Scientist: The target is a four helix bundle protein from Kingella negevensis: MNHPINGAINSCVQREAARLFRLAKCYGEQSFDGDAIAANKAHGLFERLRGMEQCARLLCMYDDALAIKQMCEQLQNLQAAWRAQ

The starting minibinder is: NKLAGLSLLERLIARRRRSKRKGYPSGLKDFVKGMRENAREKLREEGMEDEEEIKKIADEIVDKEMEKRAPEMAKKFEKELDELDKNPKDLGWN

A model of the two together, with the target as the first chain:
Amino acid sequence: MNHPINGAINSCVQREAARLFRLAKCYGEQSFDGDAIAANKAHGLFERLRGMEQCARLLCMYDDALAIKQMCEQLQNLQAAWRAQ
Amino acid sequence: NKLAGLSLLERLIARRRRSKRKGYPSGLKDFVKGMRENAREKLREEGMEDEEEIKKIADEIVDKEMEKRAPEMAKKFEKELDELDKNPKDLGWN
């Protein structure tokens, strides 16, 4: 199905998610240095990524959902690594 | 009716937040932004040059799609949030 929304969404939805991912990673790194404001911002950005992933799955946009899920998993791994230090 | 579809899904997300679940407070807006950007790029590729008209038509295309899917999405979203409440560690971030 070459629905214009579905075809176009696969690239720009992932770009928006990647933008959130990069910000969450940046604030997550700052929170490791004890910045509580950065920790709150990183958490909010992670929740936005989870919401984007859920929306993509609900619309059966599984390629986008998988990419966003992997971004969320990478942030979870980074947070676990930061906590272990 | 277009606004009602998006408003319904946004209300369900906000209700989940107020019910002690952190929820997904702005992921819907980011997702729709991505969908609208895709539609705008498609219209530009088809030869449209008027940015005001491109935005208007792209927003209408995305809003109609979300309106069609909003009731089904709201039910699936509610069910999925209930599953996450049972397994909060799946969110993995504190």

Colleague: All the structures and binding effects here come from computation rather than measurement.

Scientist: What happens with M35F and E41G together?

Colleague: The pair is predicted to be neutral, so the start remains the working design. In the binder's second helix, M35 lies against target I9 and L59, whereas phenylalanine keeps only L59. Glycine gives up E41's contact with target C12 and its salt bridge to R15. The pose shifts and binder F31 picks up target M52, which may compensate.

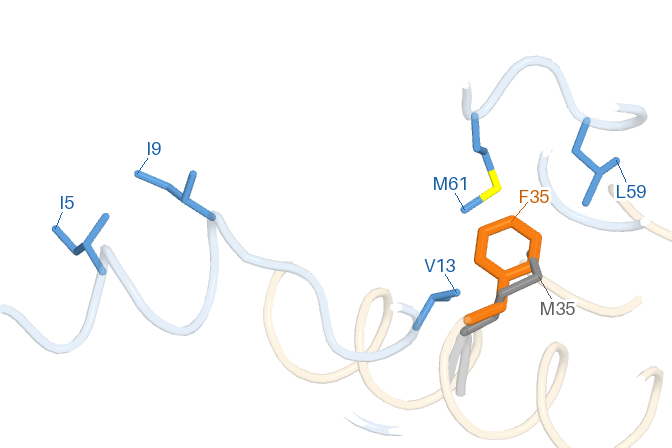
M35F near target I9 and L59, with the old side chain gray, the new one orange and target residues blue. Throughout, dashed lines are the polar contacts of just the one model drawn; the text counts only contacts that most of the models share.

Scientist: And K22E with S26T?

Colleague: Computed binding hardly moves, and neither is kept. Both sit in the second helix. Position 22 loses its contact with target H43, while threonine's extra methyl group accompanies closer packing against target R48. A loss and a gain may be cancelling.

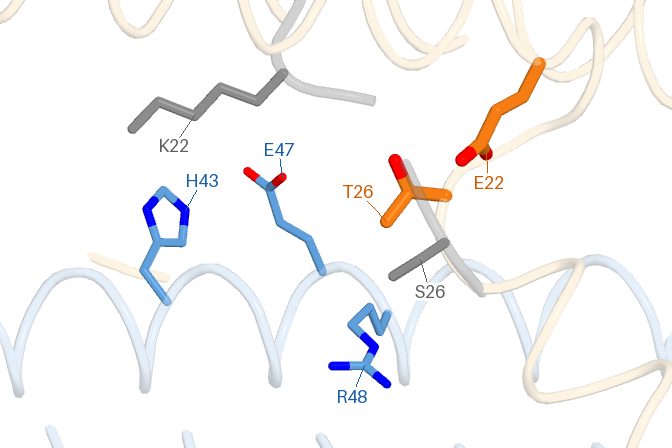
K22E and S26T with target H43, E47 and R48.

Scientist: What about K22L plus F31Q?

Colleague: That mutant is predicted to bind far worse, with no reliable pose to inspect. In the working design, K22 touches target H43 and F31 fills a largely hydrophobic patch made of target V13, C55, A56, L59 and M61. Burying a polar amide there is probably costly, though the substitutions cannot be separated.

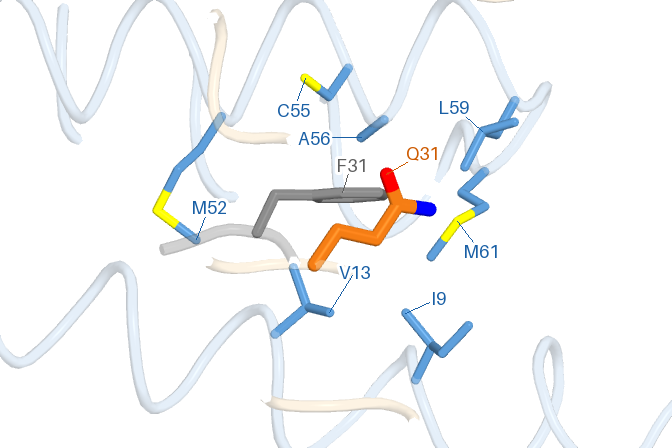
F31Q laid onto the earlier pose, among target V13, C55, A56, L59 and M61.

Scientist: How does F77L fare?

Colleague: Computed binding goes up, and this becomes the working design. F77, in the fourth helix, rests on target Q54 and L58, which the smaller leucine only grazes. Binder P25 now meets target G51, while binder Y24 leaves G51 and Q54. Less bulk may let the helices settle differently, but the contacts give no clear reason for the gain.

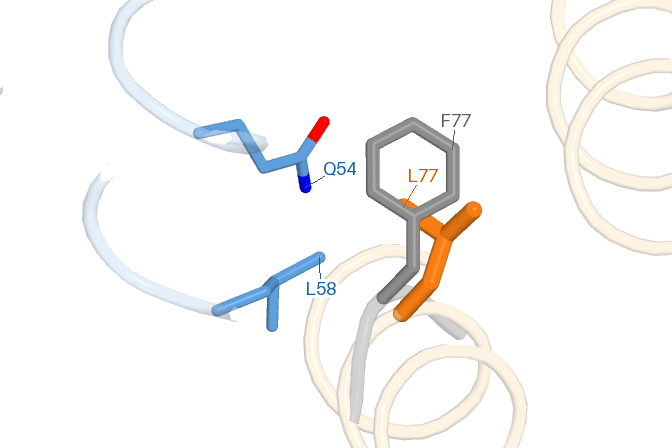
F77L beside target Q54 and L58.

Scientist: Suppose we make G27R and E41D.

Colleague: The modelled interaction gets much weaker, and no trustworthy pose emerges. G27, in the second helix, sits just off target R48, G51 and M52, so arginine could crowd that surface and bring a positive charge near R48. Aspartate also shortens the side chain touching target C12, so the cause is uncertain.

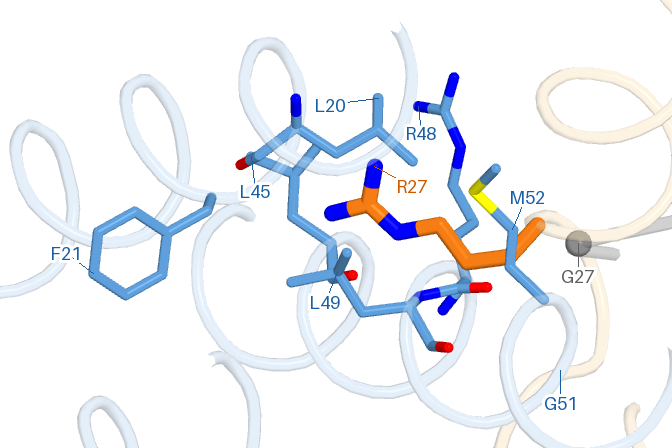
G27R laid onto the earlier pose, near target R48, G51 and M52.

Scientist: What does A70N do?

Colleague: It is predicted to be deleterious and is set aside. A70, in the loop before the fourth helix, has no stable contact with the target. Asparagine forms a hydrogen bond to the backbone of target L58, but binder E80 loses its bond to target Q54, possibly a poor exchange.

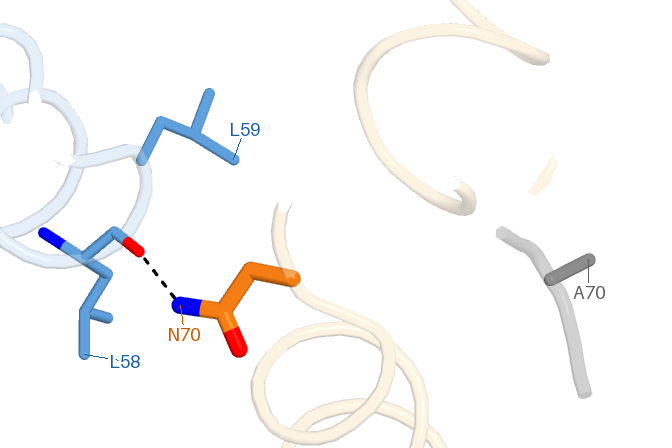
A70N by target L58 and L59, with the old binder laid onto the new pose.

Scientist: And reversing a charge with K33E?

Colleague: It scores below the working design. K33, in the second helix, forms a salt bridge with target E16, although it also lies near the positive R19. Glutamate makes no lasting contact, and repulsion from E16 is a plausible reason.

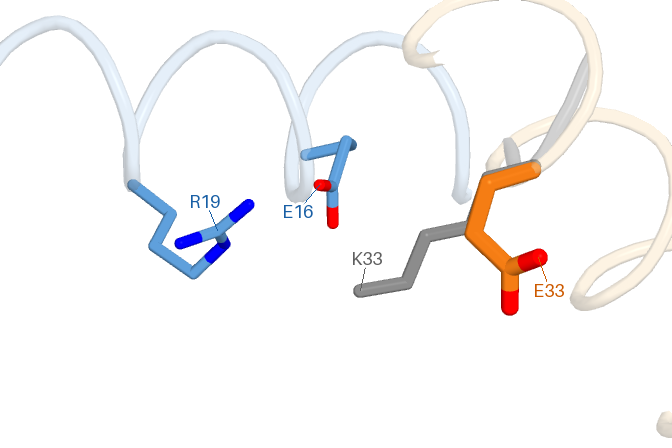
K33E with target E16 and R19.

Scientist: How about F31H with E41Y?

Colleague: Computed binding drops sharply. Histidine keeps most of F31's neighbours and hydrogen bonds to the backbone of target A56, but loses L59. Tyrosine at 41 moves from target C12 to I9. New backbone hydrogen bonds elsewhere do not rescue the mutant. As with glutamine, polarity at 31 is a suspect, but again a second substitution is present.

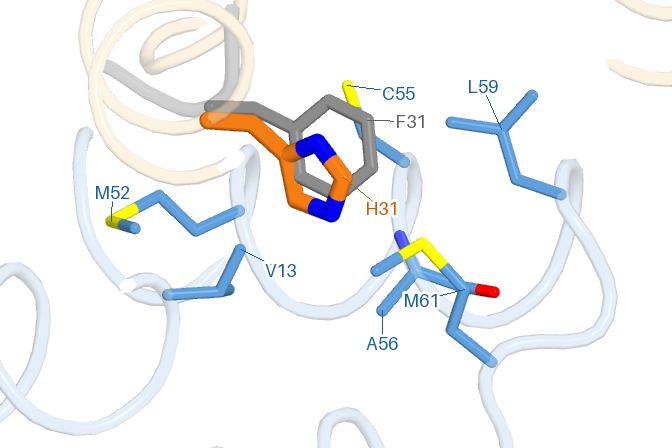
F31H among target V13, M52, C55, A56, L59 and M61.

Scientist: Then F31L alone?

Colleague: That is predicted to be neutral, so F31 stays. Leucine retains target V13, C55, A56 and M61 while losing M52 and L59. Elsewhere, binder L77 gains packing on target L58, and the backbone of binder L91 bonds to target R50. This suggests that hydrophobic character matters more at 31 than an aromatic ring.

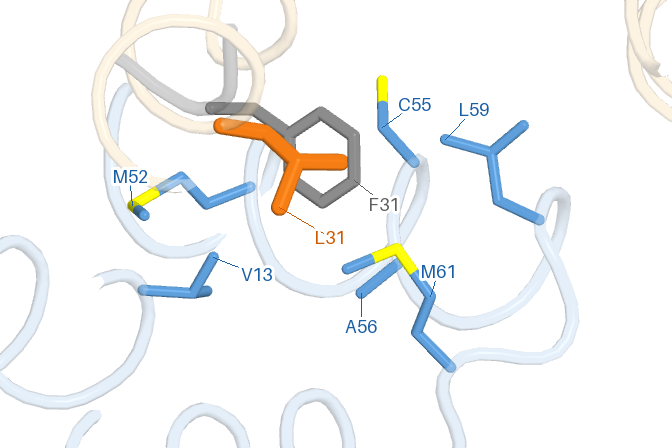
F31L with target V13, M52, C55, A56, L59 and M61.

Scientist: What comes of E37I?

Colleague: The mutant is predicted to bind worse. Both side chains touch target C12 from the second helix, and isoleucine even removes a negative charge near target E16. The contacts do not account for the decline.

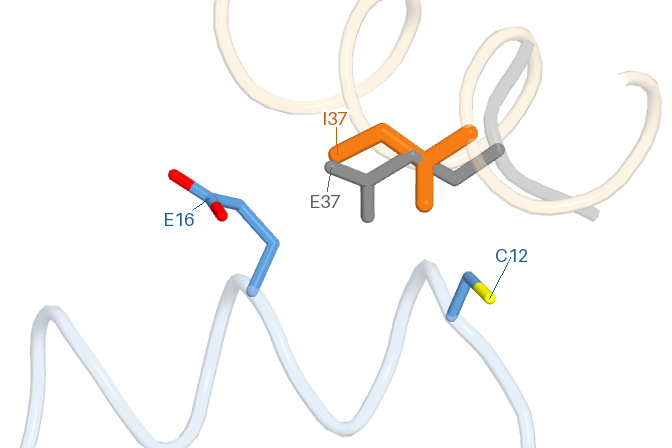
E37I near target C12 and E16.

Scientist: And E80A, in the fourth helix?

Colleague: Computed binding goes down. E80 hydrogen bonds to target Q54 and forms a salt bridge with R57. Alanine touches Q54 and L58 but can make neither polar interaction, which probably explains the loss.

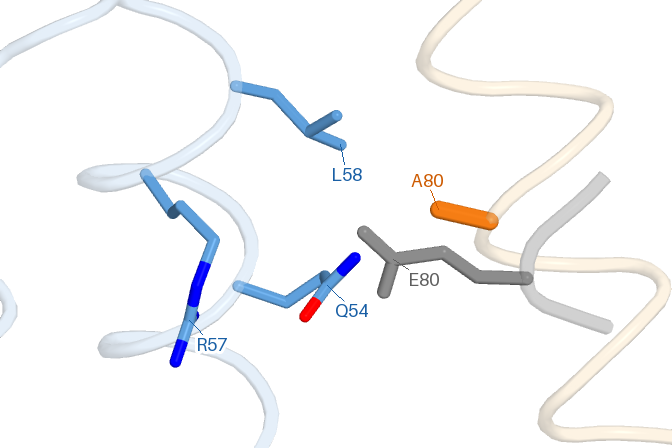
E80A beside target Q54, R57 and L58.

Scientist: What about a larger side chain there, E80L?

Colleague: This also scores below the working design. Leucine lies against target Q54 with no hydrogen bond or salt bridge, so hydrophobic bulk seems no replacement for the carboxylate.

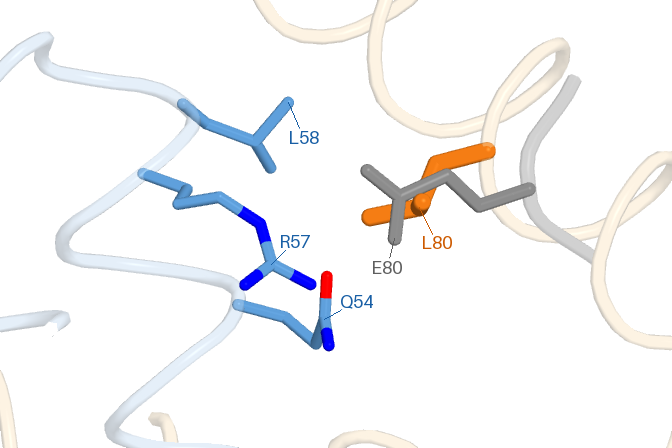
E80L beside target Q54, R57 and L58.

Scientist: What do R21Y and P25K do together?

Colleague: They are predicted to be beneficial, and both join F77L in the working design. Loop position 21 has no steady hold on the target before or after, and lysine at 25 gives up proline's contact with target G51. The pose shifts, however: binder Y24 packs against target R50 and G51 and hydrogen bonds to Q54, while binder K33 loses its salt bridge to target E16. The benefit looks indirect, perhaps from reshaping the start of the second helix, and neither substitution can take sole credit.

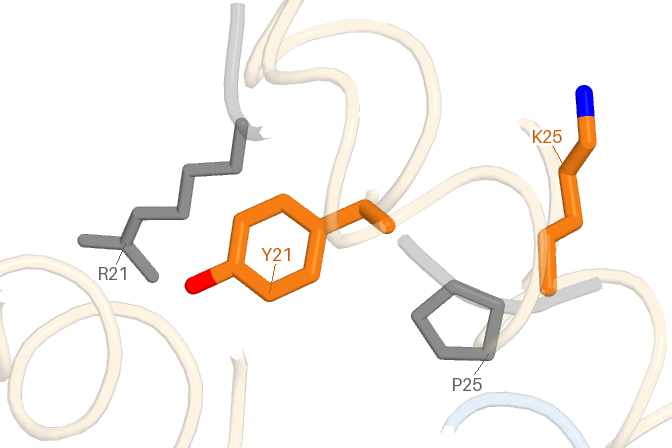
R21Y and P25K, with the old binder laid onto the new pose and no target residue close enough to draw.

Scientist: And G34Y combined with E80L?

Colleague: The modelled interaction gets far weaker. G34, in the second helix, skims target N10, C12 and V13, whereas tyrosine presses against V13, E16 and M52. Leucine again removes E80's polar interactions, and binder Y24 loses its bond to target Q54. E80L alone cost less in the previous working design, hinting that the ring at 34 adds crowding.

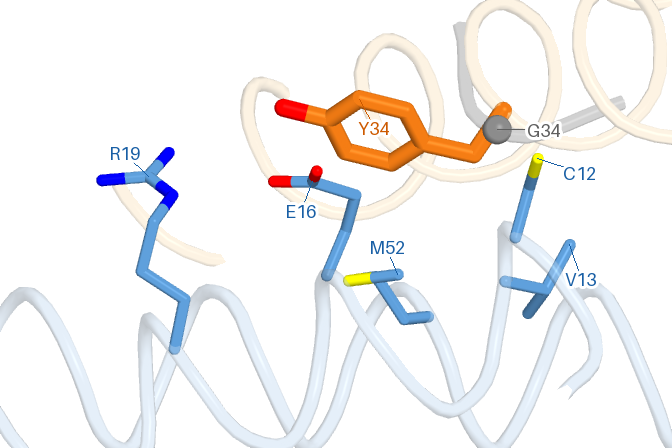
G34Y near target C12, V13, E16 and M52.

Scientist: What about L8P, in the first helix?

Colleague: It is predicted to be strongly deleterious. Neither residue makes steady contact with the target, but proline disrupts helices and may distort the fold that supports the interface. Consistent with that, binder F31 loses target I68, and binder M35 loses target L59.

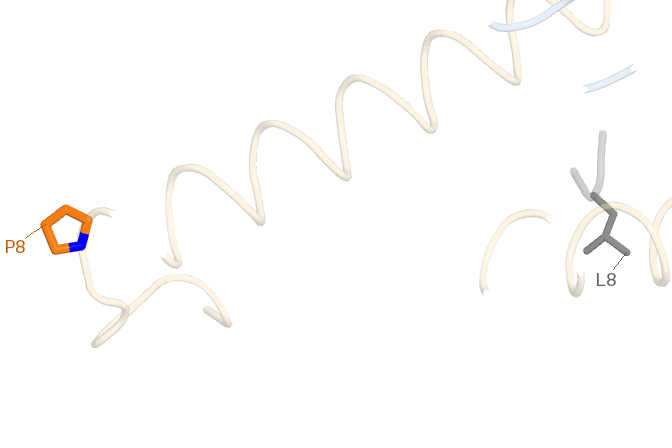
L8P, with the old binder laid onto the new pose and no target residue close enough to draw.

Scientist: How does E80Y compare?

Colleague: It is predicted to bind worse. Tyrosine rests on target Q54, but despite its hydroxyl it reproduces neither glutamate's hydrogen bond there nor its salt bridge to R57. Every replacement tried at 80 thus points to a preference for the carboxylate.

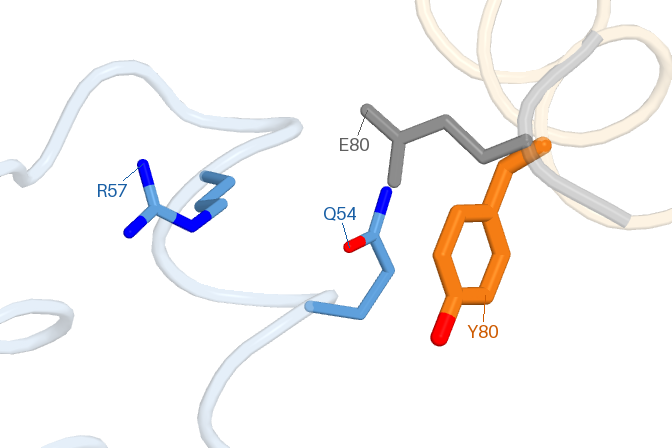
E80Y with target Q54 and R57.

Scientist: And L28V with M35D?

Colleague: Computed binding goes down steeply, and the pose shifts. Valine preserves L28's contact with target C55, but aspartate loses M35's packing on target L59 and only brushes V13 and M61. A charge beside that hydrophobic patch is the likelier culprit, since phenylalanine was tolerated at 35, although neither substitution appears alone.

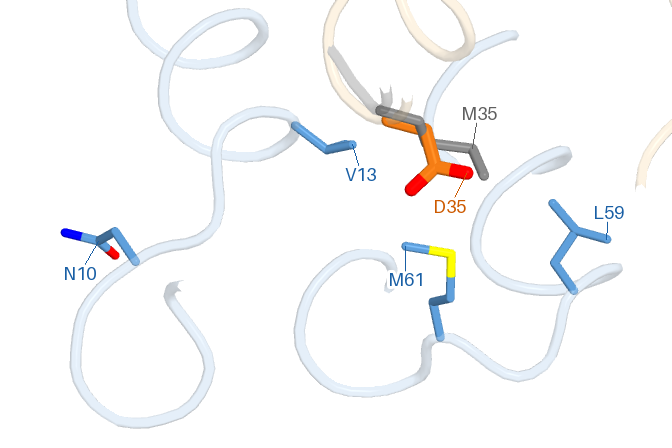
M35D near target V13, L59 and M61.

Scientist: What happens with M73G and L77R?

Colleague: The pair scores far below the working design. Glycine removes M73's packing against target L58 and L59 and may destabilize the fourth helix. Arginine keeps position 77's contact with L58 and adds a hydrogen bond to target Q54, while binder D90 and G92 lose theirs to target H43 and Q76. The new bond apparently cannot offset the losses.

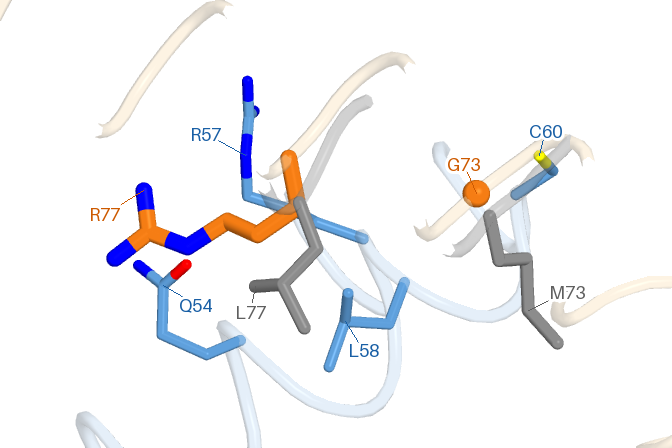
M73G and L77R near target Q54, R57, L58 and C60, with the old binder laid onto the new pose.

Scientist: And A70N on the current working design?

Colleague: This time computed binding goes up, and the substitution is kept. Asparagine again bonds to the backbone of target L58, which alanine's side chain cannot do, but now binder E80 retains its bond to target Q54. Binder R69 also bonds to the backbone of target L59, and binder L28 gains target G51 and Q54, although binder Y24 and D90 lose hydrogen bonds. The changes at 21 and 25 may have created a pose that accommodates N70 and E80 together.

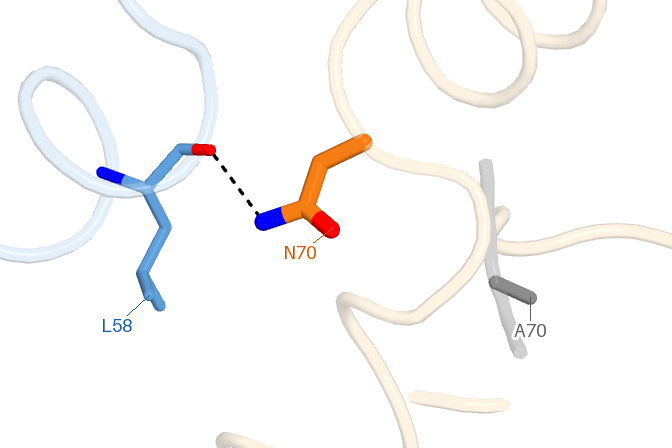
A70N beside target L58, with the old binder laid onto the new pose.

Scientist: Which design comes out best overall?

Colleague: The one carrying R21Y, P25K, A70N and F77L. It is predicted to bind far better than the start, with a confidently modelled interface. Its sequence is: NKLAGLSLLERLIARRRRSKYKGYKSGLKDFVKGMRENAREKLREEGMEDEEEIKKIADEIVDKEMEKRNPEMAKKLEKELDELDKNPKDLGWN

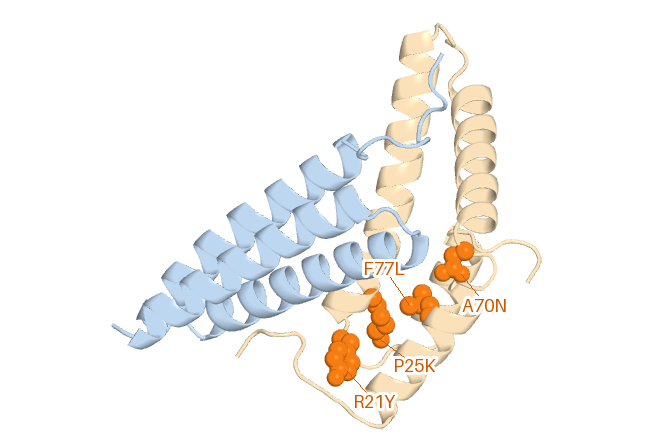
The final complex, with the target pale blue, the binder pale orange and side chains that differ from the start as orange spheres.

Scientist: So what does this target want from a binder?

Colleague: The predictions favor a hydrophobic centre: phenylalanine or leucine at binder position 31 against target V13, C55, A56 and M61, supported by L28, M35 and M73 along the target's C55 to M61 stretch. Binder Y24 covers target R50, G51 and Q54, and W93 rests against target F46 and L75, though neither was varied.

Around that centre, they favor glutamate at binder position 80 for target Q54, leucine over phenylalanine at 77, and glutamate over isoleucine at 37. Asparagine at 70 reaches the backbone of target L58, but is favored only alongside Y21 and K25.

They argue against a negative charge at binder position 33 and proline within the first helix. Less certainly, because these came in pairs, they also disfavor polar side chains at 31 and 35, bulky replacements for G27 and G34, and glycine at 73.